Engineer: An arginine juts from a helix of our target, an anti-sigma factor antagonist from an Anaerolineae bacterium, beside a patch of nonpolar residues.

The target sequence is: MSDHQIVRTELKRCDLYKLSGRFDSSRSQEVGDALRYSMDLNHYHLVLDMTDVEYISSGFLRVLVGTQKEVKRFNRGDVYLASPSQRIQDVLKLAGLSEMFRTFATPEEAVGAW

The starting minibinder, 94 residues long, is: QSSSRVYRERRREFRRMAREGYSPREIFRVARDWFLEAYYESEEEEEEEDEEEEEELEEALDLFFEFLDFFRGMYGESPEEEQEAFEEFLAELQ

In silico complex, binder last:
């Protein structure tokens, strides 16, 4: 198992999280913990690079919603999604969350929007 | 006043809707709308956290995501199979 399935990179205007693989319930909790690390540093501009994400559970969606609620308080930030596959986009649409998160075709565009 | 009471009433309402002939997808939309309403209401109400309001949002999230998991699991199944499985799913929401 690779040690680099969630890779944080601190950029000038945001924190970039590259996610890879399948995010079942336990892996989704790890994402939640990683994003909390940014919030503990008062970093509220978040980009999730989903280029290599193969699957997300409902637990993953719960983490996204909870994190977005937290970082958006007082207009401090948001969670941007980059490069989600069509399958991932279909899950967001089924859940009614397609318009809740700004989504970009590439990580470079998402970072640039910050 | 108790968010537990409100959530139990919601579960009973969903079961009632099923008995009245509402489709699984219609009931799903109601659960989703409850979650979205709770989410946006909590976003409007200041930084002050209300323990009951936060608990209501968490329970709305839990219930909504159980519905979502059900429908993702039913991908490709016939409407008849979905209906039968949905009735069992609702009966197990305790």
């Amino acid at each position: 198992m690779s040690d680099h399935q969630i890779v944080r990179t601190e950029l000038k205007r945001c924190d970039l999280y590259k996610l890879s693989g399948r995010f079942d319930s336990s892996r989704s909790q790890e994402v939640g913990d990683a994003l909390r690390y940014s919030m503990d540093l008062n970093h509220y501009h978040l980009v999730l690079d989903m280029t290599d994400v193969e699957y997300i559970s409902s637990g993953f969606l719960r983490v996204l919603v909870g994190t977005q609620k937290e970082v958006k308080r007082f207009n401090r930030g948001d969670v941007y999604l980059a490069s989600p596959s069509q399958r991932i986009q279909d899950v967001l649409k089924l859940a009614g969350l397609s318009e809740m998160f700004r989504t970009f075709a590439t990580p470079e565009e998402a970072v640039g929007a910050w | 006043q108790s968010s537990s009471r409100v959530y139990r009433e919601r579960r009973r309402e969903f079961r009632r809707m099923a008995r009245e002939g509402y489709s699984p997808r219609e009931i799903f939309r109601v659960a989703r709308d409850w979650f979205l309403e709770a989410y946006y209401e909590s976003e409007e109400e200041e930084e002050e956290e209300d323990e009951e309001e936060e608990e209501e949002l968490e329970e709305a999230l839990d219930l909504f995501f159980e519905f979502l998991d059900f429908f993702r699991g039913m991908y490709g199944e016939s409407p008849e199979e979905e209906q039968e499985a949905f009735e069992e799913f609702l009966a197990e929401l305790q």

Analyst: That is target Arg62, which faces binder helix 3, while helix 2 lies against target Val65 and Lys69. Every structure and outcome here is computed, and none is measured.

Engineer: Binder Leu36 grazes target Leu97 and Met100, and binder Leu61 rests on that arginine. What do Leu36Tyr and Leu61Asp do?

Analyst: Predicted affinity is about the same, so the start remains the working design. Tyr36 packs against target Met100, but Asp61 finds no steady partner, perhaps being too short to pair with the arginine.

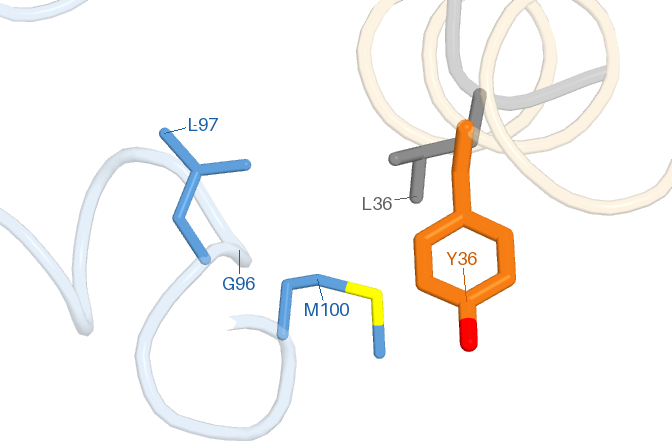
Leu36Tyr beside target Gly96, Leu97 and Met100, with the old side chain gray, the new one orange and target residues blue. Only one of the repeated predictions is pictured each time, with dashes for its possible hydrogen bonds; the text counts only contacts that most of the models share.

Engineer: In the binder's loop, Glu46 brushes target Arg73 and Glu47 lies against target Phe74. What about Glu46Gly with Glu47Asp?

Analyst: No real change is predicted, and neither is kept. Gly46 has no steady contact and Asp47 only skims target Arg73, suggesting that the phenylalanine contact contributes little.

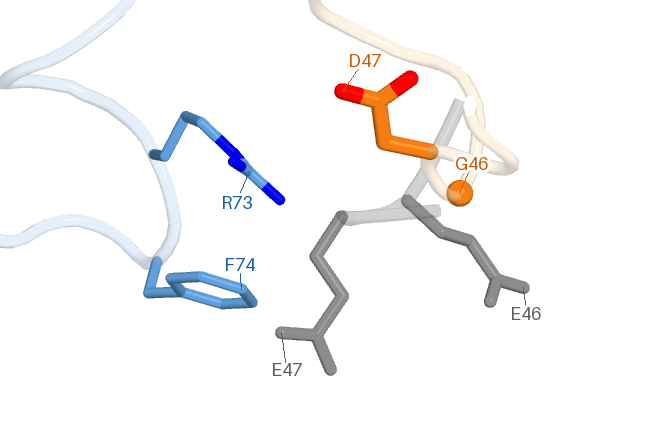
Glu47Asp and Glu46Gly near target Arg73 and Phe74.

Engineer: Take Phe28Tyr, Glu46Ser, Leu61Pro and Phe65Tyr. The first two old residues graze target Leu94 and Arg73, respectively. The other two meet target Arg62, and Phe65 also covers target Ser58 and Leu61.

Analyst: A large predicted loss, so the variant is dropped. It cannot be placed reliably on the target. Proline may disrupt helix 3, though its effect is not isolated.

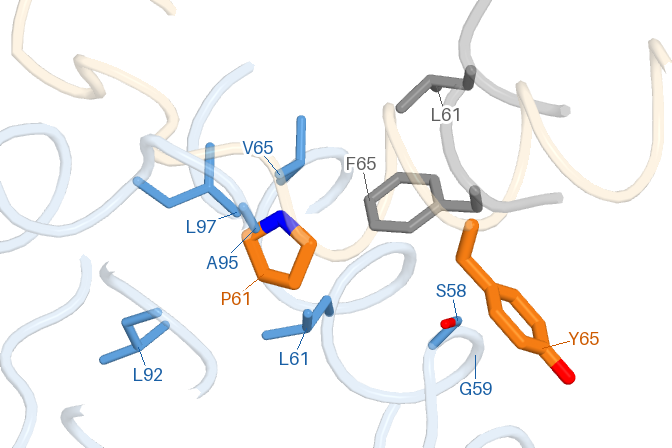
Phe65Tyr and Leu61Pro overlaid on the earlier pose, near target Ser58, Leu61, Val65 and Ala95.

Engineer: And Leu61Gly with Leu68Ile? Binder Leu61 contacts target Arg62, and Leu68 sits on target Leu94 and Ala95.

Analyst: Expected affinity holds level, and the working design stays. Gly61 hydrogen-bonds to the arginine through its backbone, while Ile68 meets target Leu61 and Ala95, plausibly an even trade.

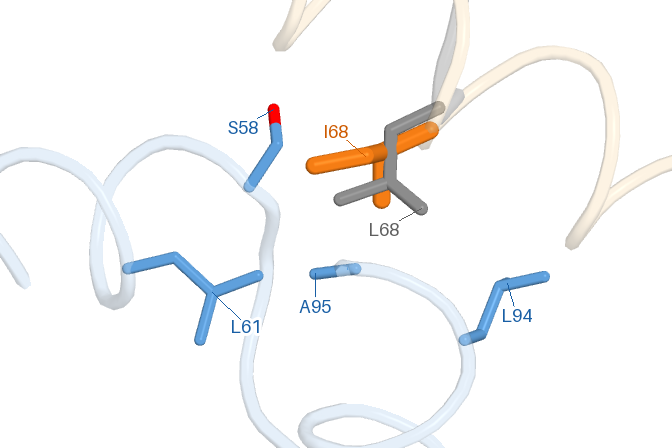
Leu68Ile among target Ser58, Leu61, Leu94 and Ala95.

Engineer: Glu43, in helix 2, forms a salt bridge with target Lys72. How does Glu43Met fare?

Analyst: It is expected to enhance affinity and enters the working design. Met43 lies along target Lys69 and Lys72. Lysines have long hydrocarbon stems, which probably suit a flexible nonpolar neighbor.

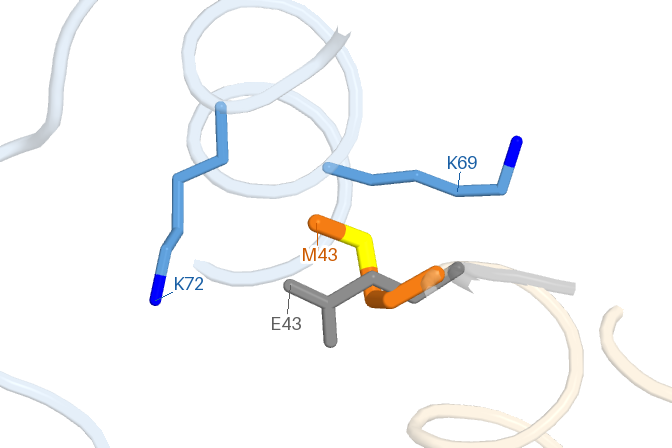
Glu43Met beside target Lys69 and Lys72.

Engineer: What if Leu61Glu and Leu68Phe replace the leucine on target Arg62 and the one on target Leu94 and Ala95?

Analyst: That is a predicted gain, and both carry forward. Glu61 forms a salt bridge with the arginine. Phe68 keeps the leucine's contacts and adds target Ser58, Leu61 and Val91. Charge pairing, fuller packing or both could be responsible.

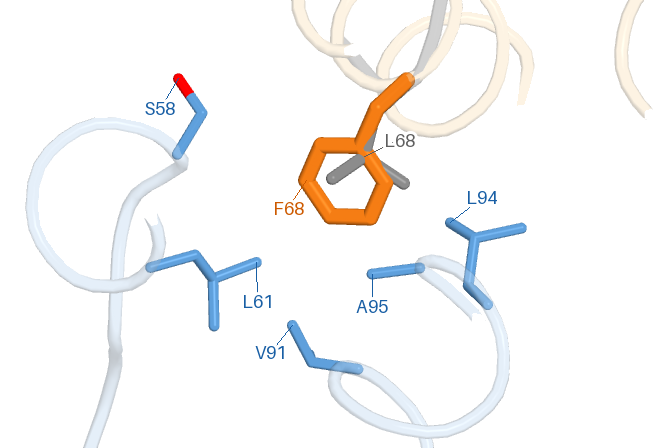
Leu68Phe among target Ser58, Leu61, Val91, Leu94 and Ala95.

Engineer: With binder Phe68 spanning that patch, what does Phe68Met do alone?

Analyst: It is expected to reduce affinity sharply, so phenylalanine stays. Met68 retains only target Ala95. A broad, rigid ring apparently fills this surface in a way that a slender chain cannot.

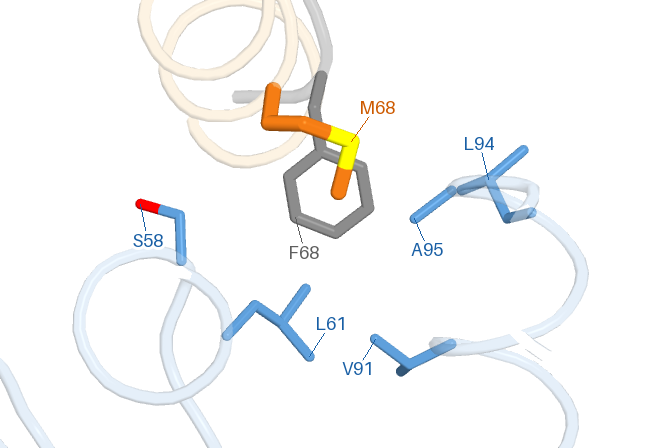
Phe68Met among target Ser58, Leu61, Val91, Leu94 and Ala95.

Engineer: Consider Phe28Leu with Tyr39His. Phe28 grazes target Leu94, while Tyr39 lies on target Val65, Lys69 and Met100 and hydrogen-bonds to target Gln68.

Analyst: The predicted loss is large, and the pair is discarded. Leu28 has no steady contact. His39 keeps target Val65 and Met100 but loses the lysine and the hydrogen bond, probably for lack of reach.

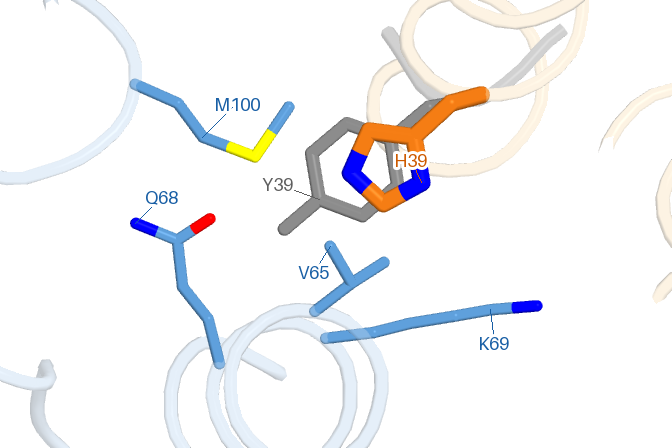
Tyr39His beside target Val65, Gln68, Lys69 and Met100.

Engineer: How about Leu36Val, Met43Phe, Glu48Asp and Arg72Ile? Leu36 skims target Gly96, Leu97 and Met100, Met43 lies on the two lysines, and Glu48 pairs with target Arg73. Binder Arg72 contacts target Tyr55 and Val91 and hydrogen-bonds to the backbone of target Ile56.

Analyst: This variant is expected to reduce affinity greatly and is set aside. Val36 meets target Met100, and Phe43 and Asp48 keep their predecessors' partners. Ile72 merely brushes target Val91 and its side chain cannot hydrogen-bond, making it the likeliest cause, though unproven.

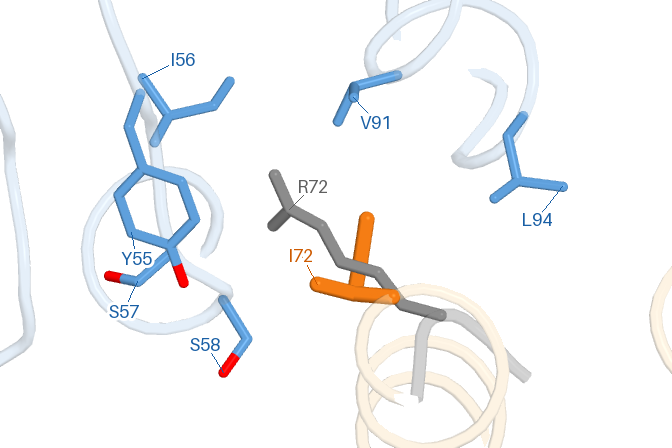
Arg72Ile near target Tyr55, Ile56 and Val91.

Engineer: Phe28Leu with Arg72His changes that same binder arginine, along with the light touch on target Leu94. What follows?

Analyst: A predicted loss, so neither is adopted. Leu28 still grazes the leucine. His72 holds target Tyr55 but loses target Val91 and the backbone bond, perhaps because it is too short.

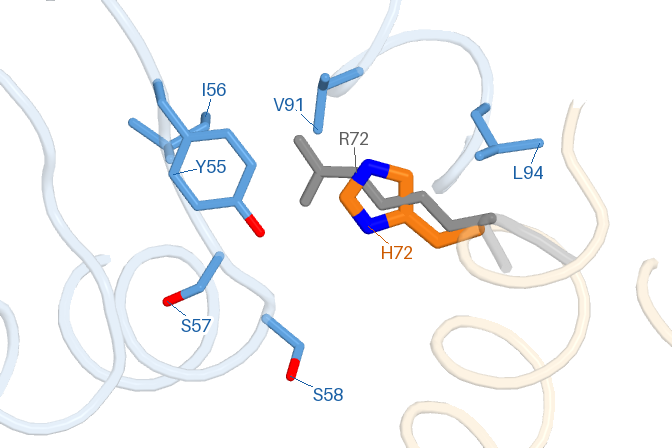
Arg72His near target Tyr55, Ile56 and Val91.

Engineer: Now Phe35Ala, Glu61Leu, Asp62Pro and Phe68Leu. Phe35 rests on target Val65, both acids pair with target Arg62, and Phe68 covers the patch around target Val91.

Analyst: Together they bring a large predicted loss and are dropped. Ala35 loses steady contact, both salt bridges vanish, and Leu68 reaches only target Leu94 and Ala95. Proline may also distort helix 3, so no single cause stands out.

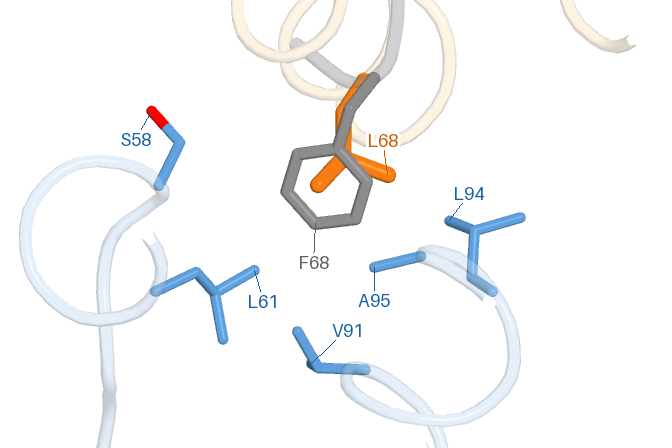
Phe68Leu among target Ser58, Leu61, Val91, Leu94 and Ala95.

Engineer: What of Leu36Arg with Phe68Tyr? Leu36 lightly touches target Gly96, Leu97 and Met100, and Phe68 occupies its usual patch.

Analyst: They are expected to reduce affinity and are not kept. Arg36 gains a salt bridge to target Glu99, but Tyr68 loses target Val91. Its hydroxyl may suit the nonpolar surface poorly, although either replacement could be at fault.

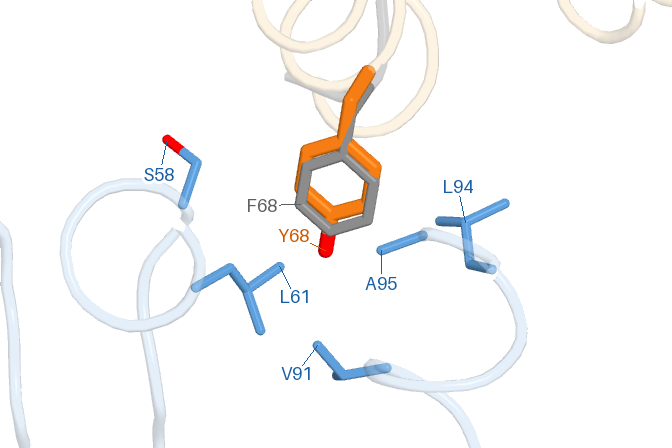
Phe68Tyr among target Ser58, Leu61, Val91, Leu94 and Ala95.

Engineer: Binder Glu46 now has no steady target contact. What does Glu46Gly do by itself?

Analyst: Predicted affinity hardly moves, and the working design stands. Glycine finds no partner either, consistent with a loop position outside the main interface.

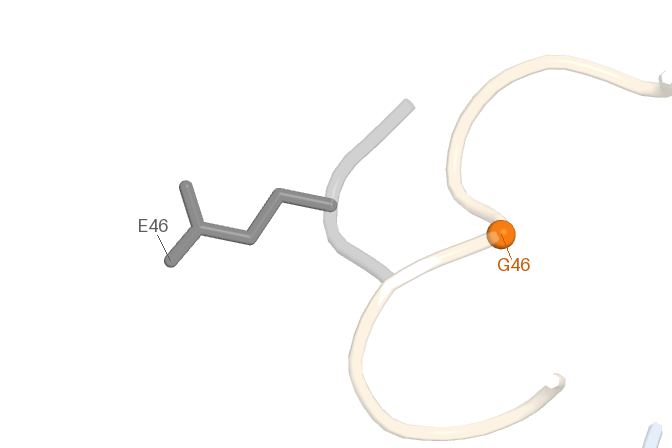
Glu46Gly, with the old binder overlaid on the new pose.

Engineer: And Ser42Leu, Glu47Ser, Glu66Asp and Tyr75Gln? Ser42 grazes target Lys69, and the others have no steady contact.

Analyst: A predicted gain, and all four join the working design. Leu42 brushes target Lys69 and Arg73, Ser47 target Arg73 and Phe74, and Gln75 target Leu94, while Asp66 has no partner. Such light contacts explain little. New packing of binder Met43 on target Arg73 and binder Phe64 on target Leu97 may contribute.

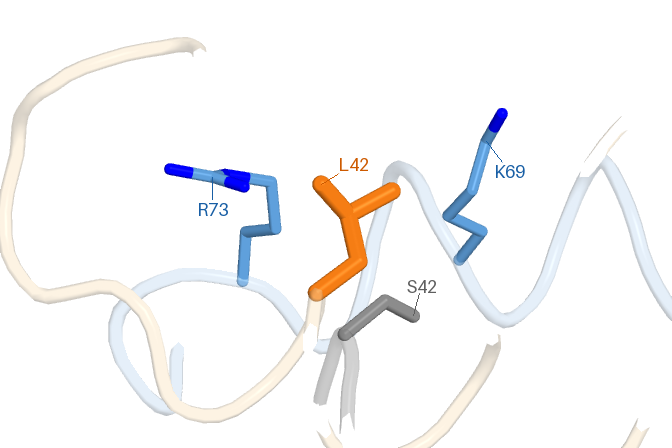
Ser42Leu beside target Lys69 and Arg73.

Engineer: What about Phe65Leu with Arg72Tyr? Phe65 sits on target Leu61 and Arg62. Arg72 now contacts target Tyr55, Val91 and Leu94, besides making its backbone bond.

Analyst: Expected affinity is essentially unchanged, so neither carries forward. Leu65 keeps both partners. Tyr72 meets target Ser57, Ser58 and Val91 and preserves the bond to target Ile56, which may explain why it is tolerated.

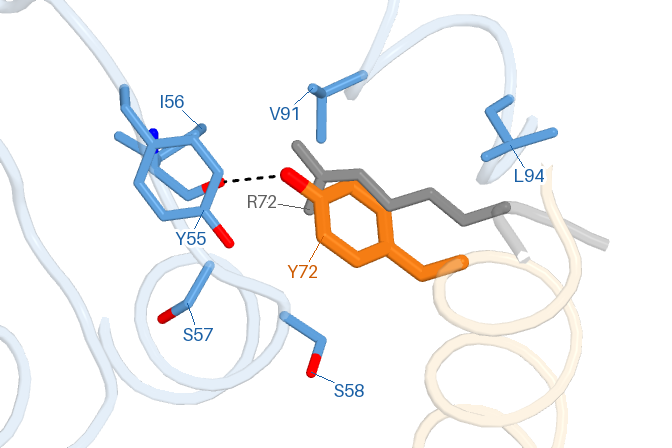
Arg72Tyr near target Ile56, Ser57, Ser58 and Val91.

Engineer: Take Phe28Asn, Arg32Ala, Ser47Glu and Asp62Asn. Phe28 skims target Leu94, Arg32 lies over target Gly96, Ser47 brushes target Arg73 and Phe74, and Asp62 pairs with target Arg62.

Analyst: The variant shows a large predicted loss and is discarded. Asn28, Ala32 and Glu47 lack steady contacts. Asn62 trades the salt bridge for a hydrogen bond, so lost packing and lost charge pairing may add up.

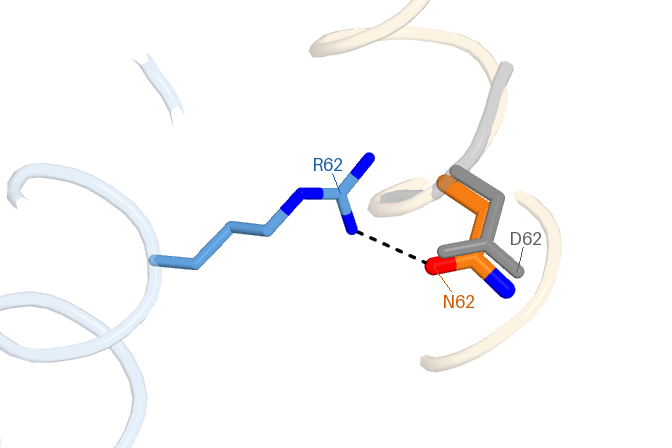
Asp62Asn beside target Arg62.

Engineer: And Arg32Ala alone, replacing the side chain over target Gly96?

Analyst: It is expected to reduce affinity, though less than that combination, so arginine stays. Ala32 only grazes target Ala95. A long side chain probably helps cover the backbone that glycine leaves exposed.

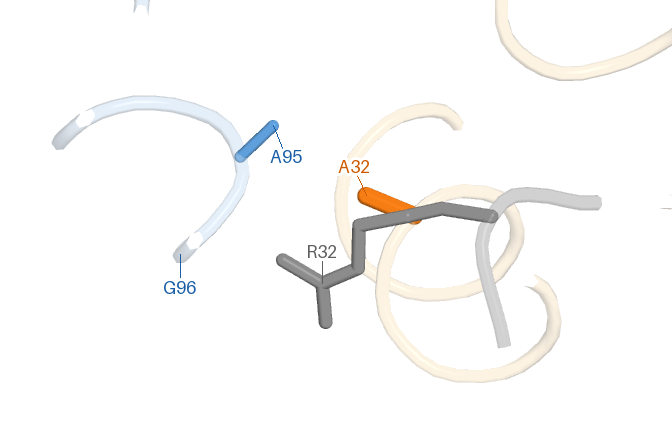
Arg32Ala beside target Ala95 and Gly96.

Engineer: Which design comes out best overall?

Analyst: The one carrying Ser42Leu, Glu43Met, Glu47Ser, Leu61Glu, Glu66Asp, Leu68Phe and Tyr75Gln. It shows a large predicted gain over the start, with a confidently modelled interface.

Its sequence is: QSSSRVYRERRREFRRMAREGYSPREIFRVARDWFLEAYYELMEEESEEDEEEEEELEEAEDLFFDFFDFFRGMQGESPEEEQEAFEEFLAELQ

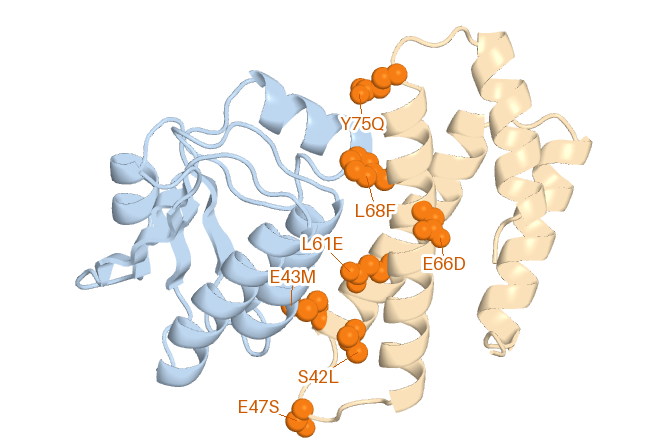
The final complex, with the target pale blue, the binder pale orange and side chains that differ from the start as orange spheres.

Engineer: So what does this target want from a binder?

Analyst: On helix 3, the predictions favor phenylalanine at 68 to fill the patch around target Leu61, Val91, Leu94 and Ala95, supported by nonpolar residues at 64 and 65. They favor Glu61 and Asp62 facing target Arg62, though neither is tested alone, and a long hydrogen-bond donor at 72, arginine or tyrosine, to reach the backbone of target Ile56.

On helix 2, they favor Arg32 over target Gly96, Met43 along the target's lysine stems and, on less direct evidence, Phe35 and Tyr39 around target Val65. Binder loop positions 46 and 47 appear tolerant. The predictions argue against methionine at 68 and alanine at 32, and the combined variants also caution against leucine or tyrosine at 68, shorter side chains at 39 or 72, and proline within helix 3.